Substitutions in an antibody Fv against a minor tail protein

The target was a minor tail protein, and the sequence used may be one domain of it.

Target sequence: MAVTAGIYPKMFESALLEEIKLDTDTVKVMLCTSASNAYSGRNTVKYKADVTNEVTGTGYTAGGVTLSGTRISSATGAVYTFDFSTDPVWTTSTITARYAVFYDDTPTNKPLLVWWDFGQDEISSSGNFTLTLSASGIFTLTAS

Starting Fv, heavy and light variable domains: VH: QVQLQESGPGLVKPSETLSLTCTVSGSFSSNYRWHWVRQPPGKGLEGLGVISYHGSAYYNSALMSRVTISKDNSKSQVSLKMSSLTAADTAVYYCARKLSGIGMDVWGQGTTVTVSS VL: DIQMTQSPSSLSASLGDRVTISCSASQGIDNYLNWYQQKPDGTVKLLIYYTNTLYSGVPSRFSGSGSGTDYTLTISSLQPEDIATYYCQQDYNFLTTFGGGTKLEIK

Computed backbone of the complex, before any changes:
Amino acid sequence: MAVTAGIYPKMFESALLEEIKLDTDTVKVMLCTSASNAYSGRNTVKYKADVTNEVTGTGYTAGGVTLSGTRISSATGAVYTFDFSTDPVWTTSTITARYAVFYDDTPTNKPLLVWWDFGQDEISSSGNFTLTLSASGIFTLTAS
Amino acid sequence: QVQLQESGPGLVKPSETLSLTCTVSGSFSSNYRWHWVRQPPGKGLEGLGVISYHGSAYYNSALMSRVTISKDNSKSQVSLKMSSLTAADTAVYYCARKLSGIGMDVWGQGTTVTVSS
Amino acid sequence: DIQMTQSPSSLSASLGDRVTISCSASQGIDNYLNWYQQKPDGTVKLLIYYTNTLYSGVPSRFSGSGSGTDYTLTISSLQPEDIATYYCQQDYNFLTTFGGGTKLEIK
């Protein structure tokens, strides 16, 4: 799964203007169909409400799932890492998705963080739909 | 085809520092986290800690003052240091690879460490 | 750290028996629970991850179930090669922890 990913550029506005707190805020991930602007609008969208065509289907609740377990939100050496110890899962689901969109659920406007493009439709049929987080996390920032 | 090989001293004296190295043949990439796990004689598996690709480490809370895990990406090595050894630290020590999204899918064969005067 | 309590600590059963092993976590772990088999020679193998997903090459007689804090490993029909010690492990936190183990012997 997960073929390409990127940080929404508007995330830096949200972070640097103190809208998000990635050490404590609730972070969620939602799934979007191939018709979504999750990737095509990546340079302009800022908030969850800006993203179109969230997935529907058995086992999927609008808004997606909450990231859980142990969180990393810190720098080691020159690298800041944002990560969670668990992989998001939609159990007993029948859904088709092209994109995953990570967002901060705590602020009223729900700022966007990261997009994933699976490169093709990914399908579950009465089974688990799992997003496998990289061992490098949801995103990293390298200071240089 | 991935193999993990633990190496280090088999016998160590109390109060000394244990140094073990896990050498990885095969893929050593950002898809993996690296664990150290030990098993005292006749007892169960005890996780010691984990290190991520970027160097963040988490340790068993009972041992965190004495344990350090590090890695050297250029040598495909993961290292364990444990200070202030006692006889209670006698165990087989394993390194294990965790594959993202799955679990500890590759284990080393283990190395026996005896702490004795 | 999340404490994992496993029962029974040992178990003796006949070939063909259905065997169950229980695992309990000190807090909810949202199905991030794995099972491992350790053969008498010390070799450790992953059996099941995320409560009920069989790892590649694991026989279908192995299955897992559970939720929240309580999880179960089942062997539907015990085979001679299943002589081993079985461990549960929470995978909810980066620092993973194991249950105390269940030694399985065949009568």

Residues were numbered sequentially along each chain, and those not marked heavy or light belong to the target. The site combined strand residues, including I72, V79, D83 and F84, with loops at S68 to T70, S85 to V89 and T132 to S136. Every structure and binding outcome here was computed, and none was measured. Each variant was built on and compared with the incumbent, the best design up to that point.

Relative to the starting design, light F94I greatly weakened the predicted association. The CDR-L3 phenylalanine had packed against T70, I72, D83, F84 and S85, and with isoleucine no reliable pose emerged. A smaller, branched side chain probably could not cover the same surface as the flat ring.

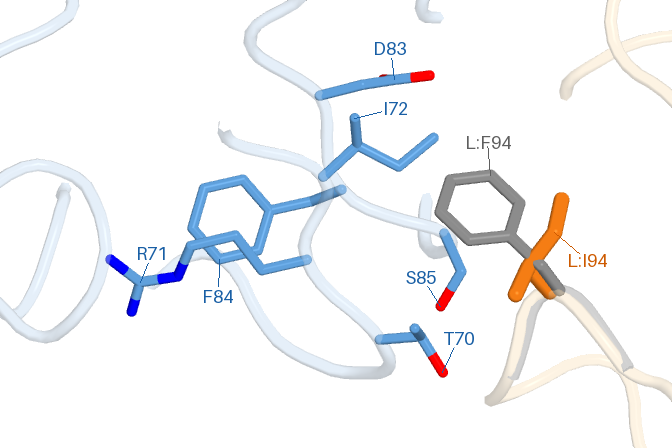
Light F94I laid onto the incumbent's pose near T70, I72 and F84, with the old side chain gray, the new one orange and target residues blue. Only one of the repeated predictions is pictured each time, with dashes for its possible hydrogen bonds; some don't hold up in repeat predictions, and the text doesn't count them.

The binder was altered by heavy R33Y, and its modelled grip loosened sharply. The CDR-H1 arginine had formed a salt bridge with D83, packed on A135 and hydrogen bonded to its backbone. The variant could not be placed with confidence, plausibly because tyrosine offers no positive charge to the aspartate.

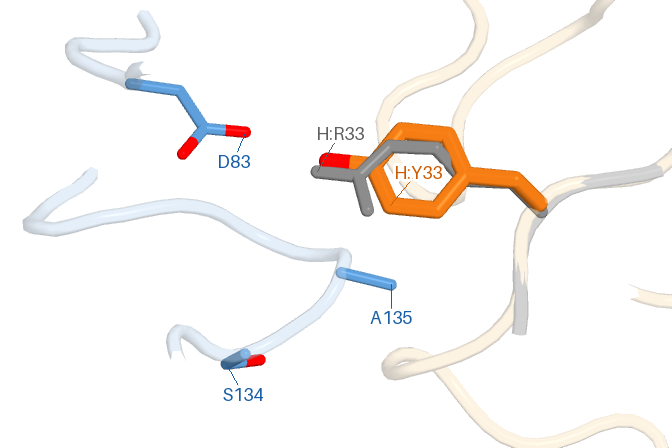
Heavy R33Y laid onto the incumbent's pose, with D83, S134 and A135.

Heavy Y58M, light Y50I and light Y92H together made predicted binding much weaker. Heavy Y58 had rested on T70 and I72, and light Y50 on V89. Light Y92 had covered S68, G69 and T86, with hydrogen bonds to S85 and the G69 backbone. No dependable pose remained, and the loss could not be assigned to any one tyrosine.

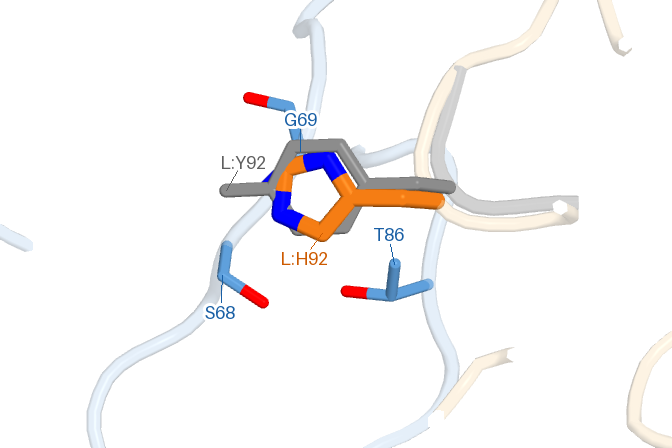
Light Y92H beside S68, G69 and T86.

The light N93D change seemed to hurt badly in the prediction. Both asparagine and aspartate hydrogen bonded to T70 from CDR-L3, so the contacts did not explain the drop. An added negative charge may have been unwelcome at a site already carrying D83 and D87.

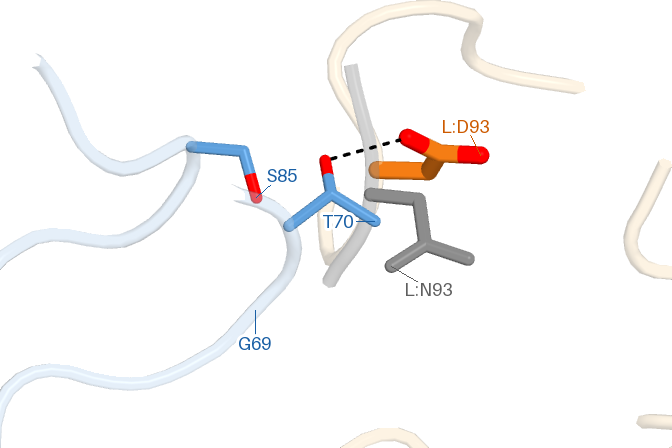
Light N93D beside G69, T70 and S85.

With heavy Y32S, computed affinity held about steady. This CDR-H1 position only grazed A135 as either tyrosine or serine, which suggested that the ring had contributed little. The substitution was not kept.

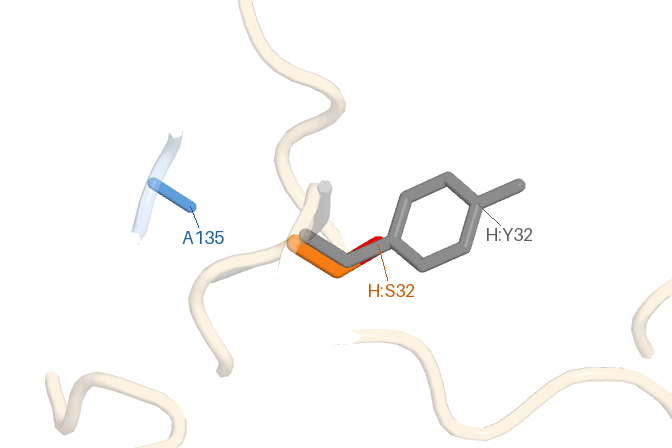
Heavy Y32S near A135.

The next substitution was light D91A, and the predicted hold became tighter. Both residues made only glancing contact with S85 and T86, and neighboring light Y92 lost its hydrogen bond to the G69 backbone, so the contacts did not account for the gain. Removing a negative charge from CDR-L3 near an acidic surface was a possible reason. This variant became the incumbent.

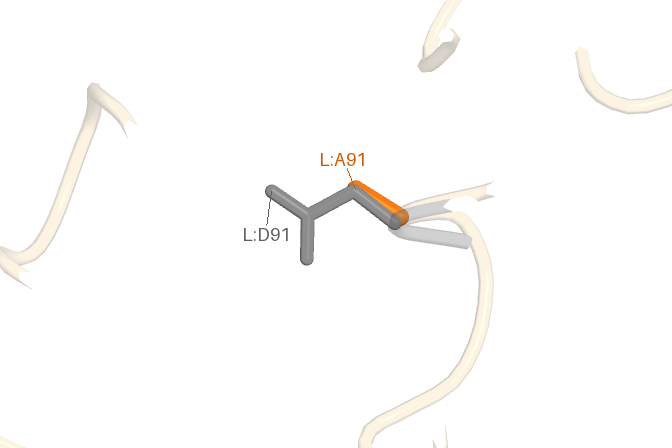
Light D91A, with no target residue close enough to be drawn.

Against the new incumbent, heavy S30D, Y32S and R33G greatly weakened the predicted association. Heavy S30 had hydrogen bonded to S136, heavy Y32 had brushed A135, and heavy R33 had paired with D83 and packed on A135. The variant had no credible pose. Since heavy Y32S alone had been tolerated and heavy R33Y had not, losing the arginine was a likely cause, though this variant did not isolate it.

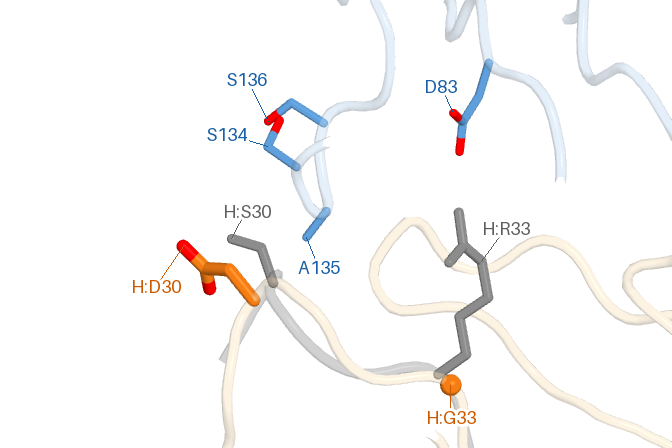
Heavy S30D and R33G with D83, S134, A135 and S136.

The binder was altered by heavy S30N, and its modelled grip stayed much as it was. Asparagine reproduced the serine's hydrogen bonding to S136, including the backbone-to-backbone link, which does not require a particular side chain. Serine was retained.

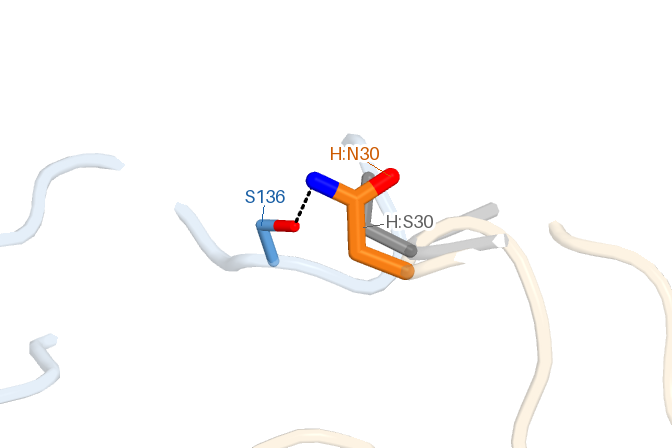
Heavy S30N beside S136.

Heavy S56P strengthened predicted binding. The CDR-H2 serine had only skimmed I72 and T76, whereas proline packed against I72. Heavy S30 and heavy S100 also gained hydrogen bonds to the A135 backbone. The nonpolar ring probably suited the isoleucine and may have stiffened the loop. The substitution was carried forward alongside light D91A.

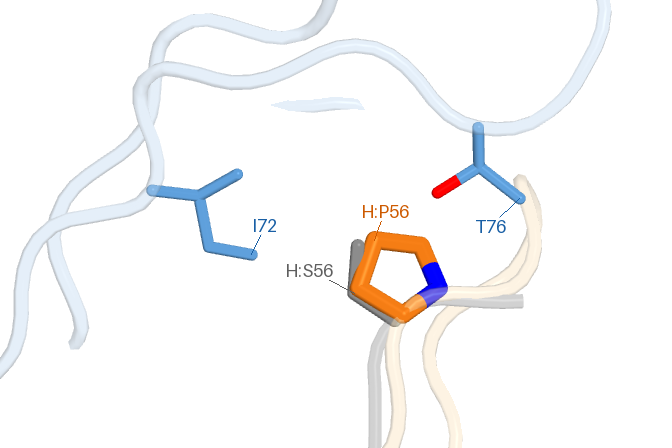
Heavy S56P with I72 and T76.

The light F94S change seemed very harmful in the prediction. In the incumbent, the phenylalanine lay across T70, I72 and D83 to S85, and its backbone hydrogen bonded to T70. Serine gave no trustworthy pose. As with isoleucine, the likely problem was the loss of a broad packing surface.

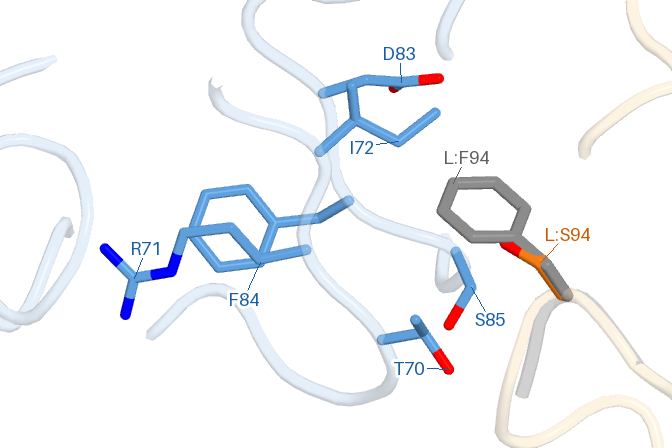
Light F94S laid onto the incumbent's pose, with T70 to I72 and D83 to S85.

With heavy S100M, light N93L and light F94H, computed affinity fell steeply. Heavy S100, in CDR-H3, had hydrogen bonded to the backbone of L133 and A135, light N93 had bonded to T70, and light F94 had filled its usual patch. The variant found no convincing pose. Methionine and leucine lack the polar groups they replaced, and histidine is smaller and more polar than phenylalanine, so any of them could have contributed.

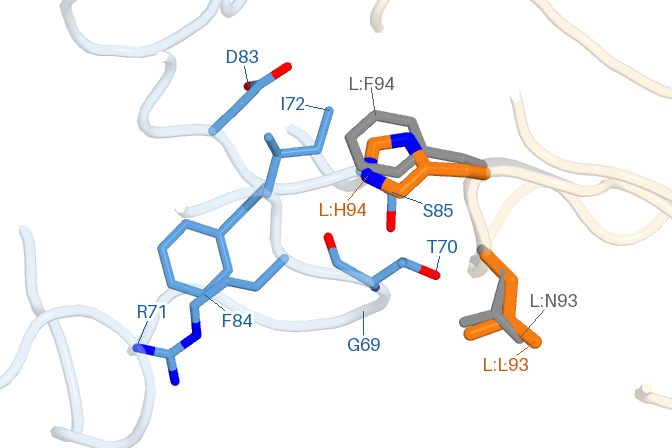
Light F94H and N93L laid onto the incumbent's pose, with G69 to I72 and D83 to S85.

The next substitution was light Y32T, and the predicted hold became looser. The CDR-L1 tyrosine had packed on T86 and D87 and hydrogen bonded to the D87 backbone. Threonine kept only the T86 packing, apparently being too short to reach further. Light D30 gained a hydrogen bond to S68, while heavy S100 lost its bond to A135.

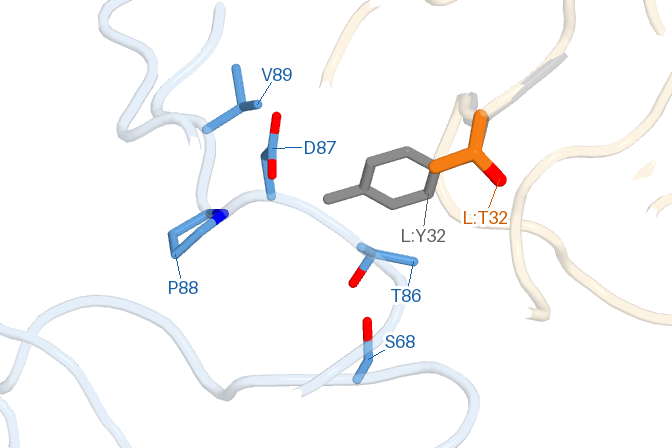
Light Y32T with S68 and T86 to V89.

Relative to the incumbent, light Y92W weakened the predicted association. Tryptophan kept the packing on G69 and the backbone hydrogen bond to S85, but gave up the tyrosine's contact with S68 and T86. Light Y32 also stopped packing on D87, and light F94 lost its backbone bond to T70. The larger ring seemed to fit poorly and unsettle its neighbors.

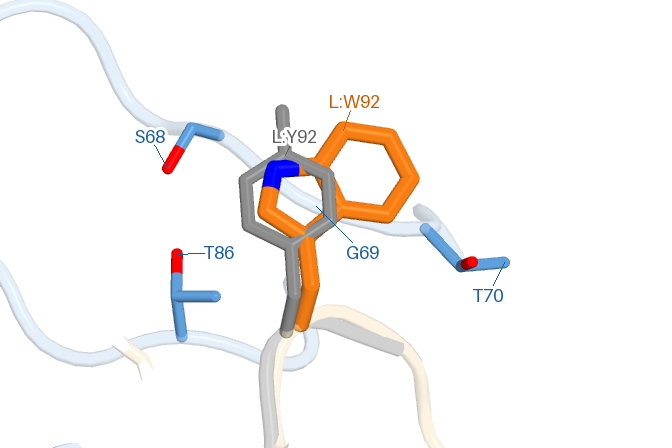
Light Y92W with S68, G69, T70 and T86.

The binder was altered by light Y32R, N52S and T96A, and its modelled grip tightened. Arginine kept the T86 packing and, unlike threonine, the hydrogen bond to the D87 backbone, though it no longer packed on D87. Light positions 52 and 96 had no consistent target contact before or after. Heavy Y58 gained a hydrogen bond to the R71 backbone, and light N93 gained one to the T70 backbone. Meanwhile, heavy S100 lost its bond to L133, heavy G101 its bond to D87, and light Y50 its packing on T91. A long, positive side chain plausibly suited the acidic loop, but no salt bridge appeared and no substitution could be credited alone. All three entered the incumbent.

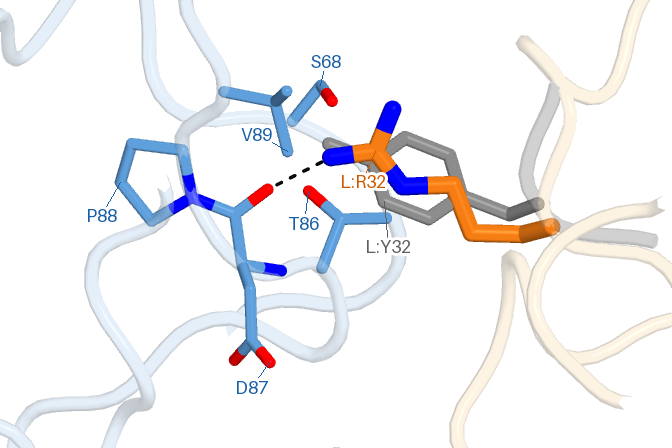
Light Y32R with S68 and T86 to V89.

Heavy G55Y weakened predicted binding. Like the glycine, the tyrosine scarcely met T76, so its bulk added no useful contact. Adjacent heavy P56 lost its packing on I72, and light N93 lost its bond to the T70 backbone. CDR-H2 may have needed glycine's conformational freedom to position the proline. The substitution was dropped.

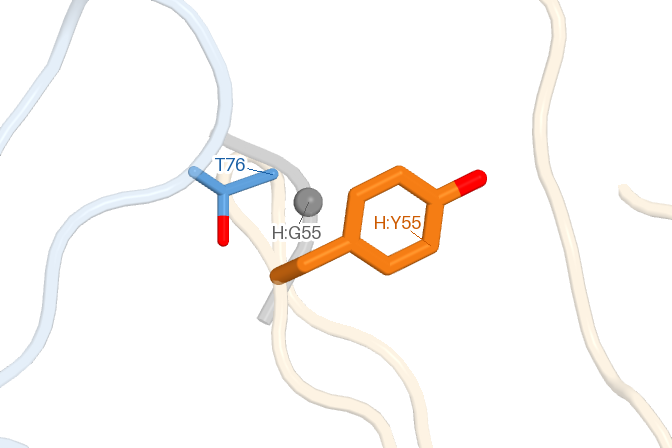
Heavy G55Y near T76.

The best design overall carried heavy S56P and light Y32R, N52S, D91A and T96A. It was predicted to bind far better than the starting Fv, with a confidently modelled interface.

Final sequence: VH: QVQLQESGPGLVKPSETLSLTCTVSGSFSSNYRWHWVRQPPGKGLEGLGVISYHGPAYYNSALMSRVTISKDNSKSQVSLKMSSLTAADTAVYYCARKLSGIGMDVWGQGTTVTVSS VL: DIQMTQSPSSLSASLGDRVTISCSASQGIDNRLNWYQQKPDGTVKLLIYYTSTLYSGVPSRFSGSGSGTDYTLTISSLQPEDIATYYCQQAYNFLATFGGGTKLEIK

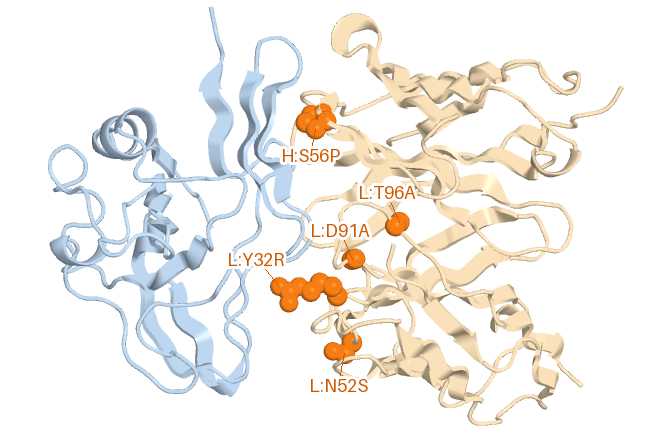
The final complex, with the target pale blue, the binder pale orange and side chains that differ from the start as orange spheres.

Taken together, the predictions favored phenylalanine at light 94, spanning T70, I72 and D83 to S85, and arginine at heavy 33, paired with D83. Around these, they favored tyrosine at light 92, a neutral amide at light 93 for T70, proline at heavy 56 against I72, and a side chain at light 32 long enough to hydrogen bond to the D87 backbone. Heavy Y58, heavy S100 and light Y50 also supported the interface but were never changed alone, and heavy H54, packed on V79 and S136, was untested. Heavy 30 accepted serine or asparagine, and heavy 32 tolerated losing its ring. The predictions argued against aspartate at light 91 or 93, smaller residues at light 94, loss of heavy R33, a short side chain at light 32, and extra bulk at light 92 or heavy 55.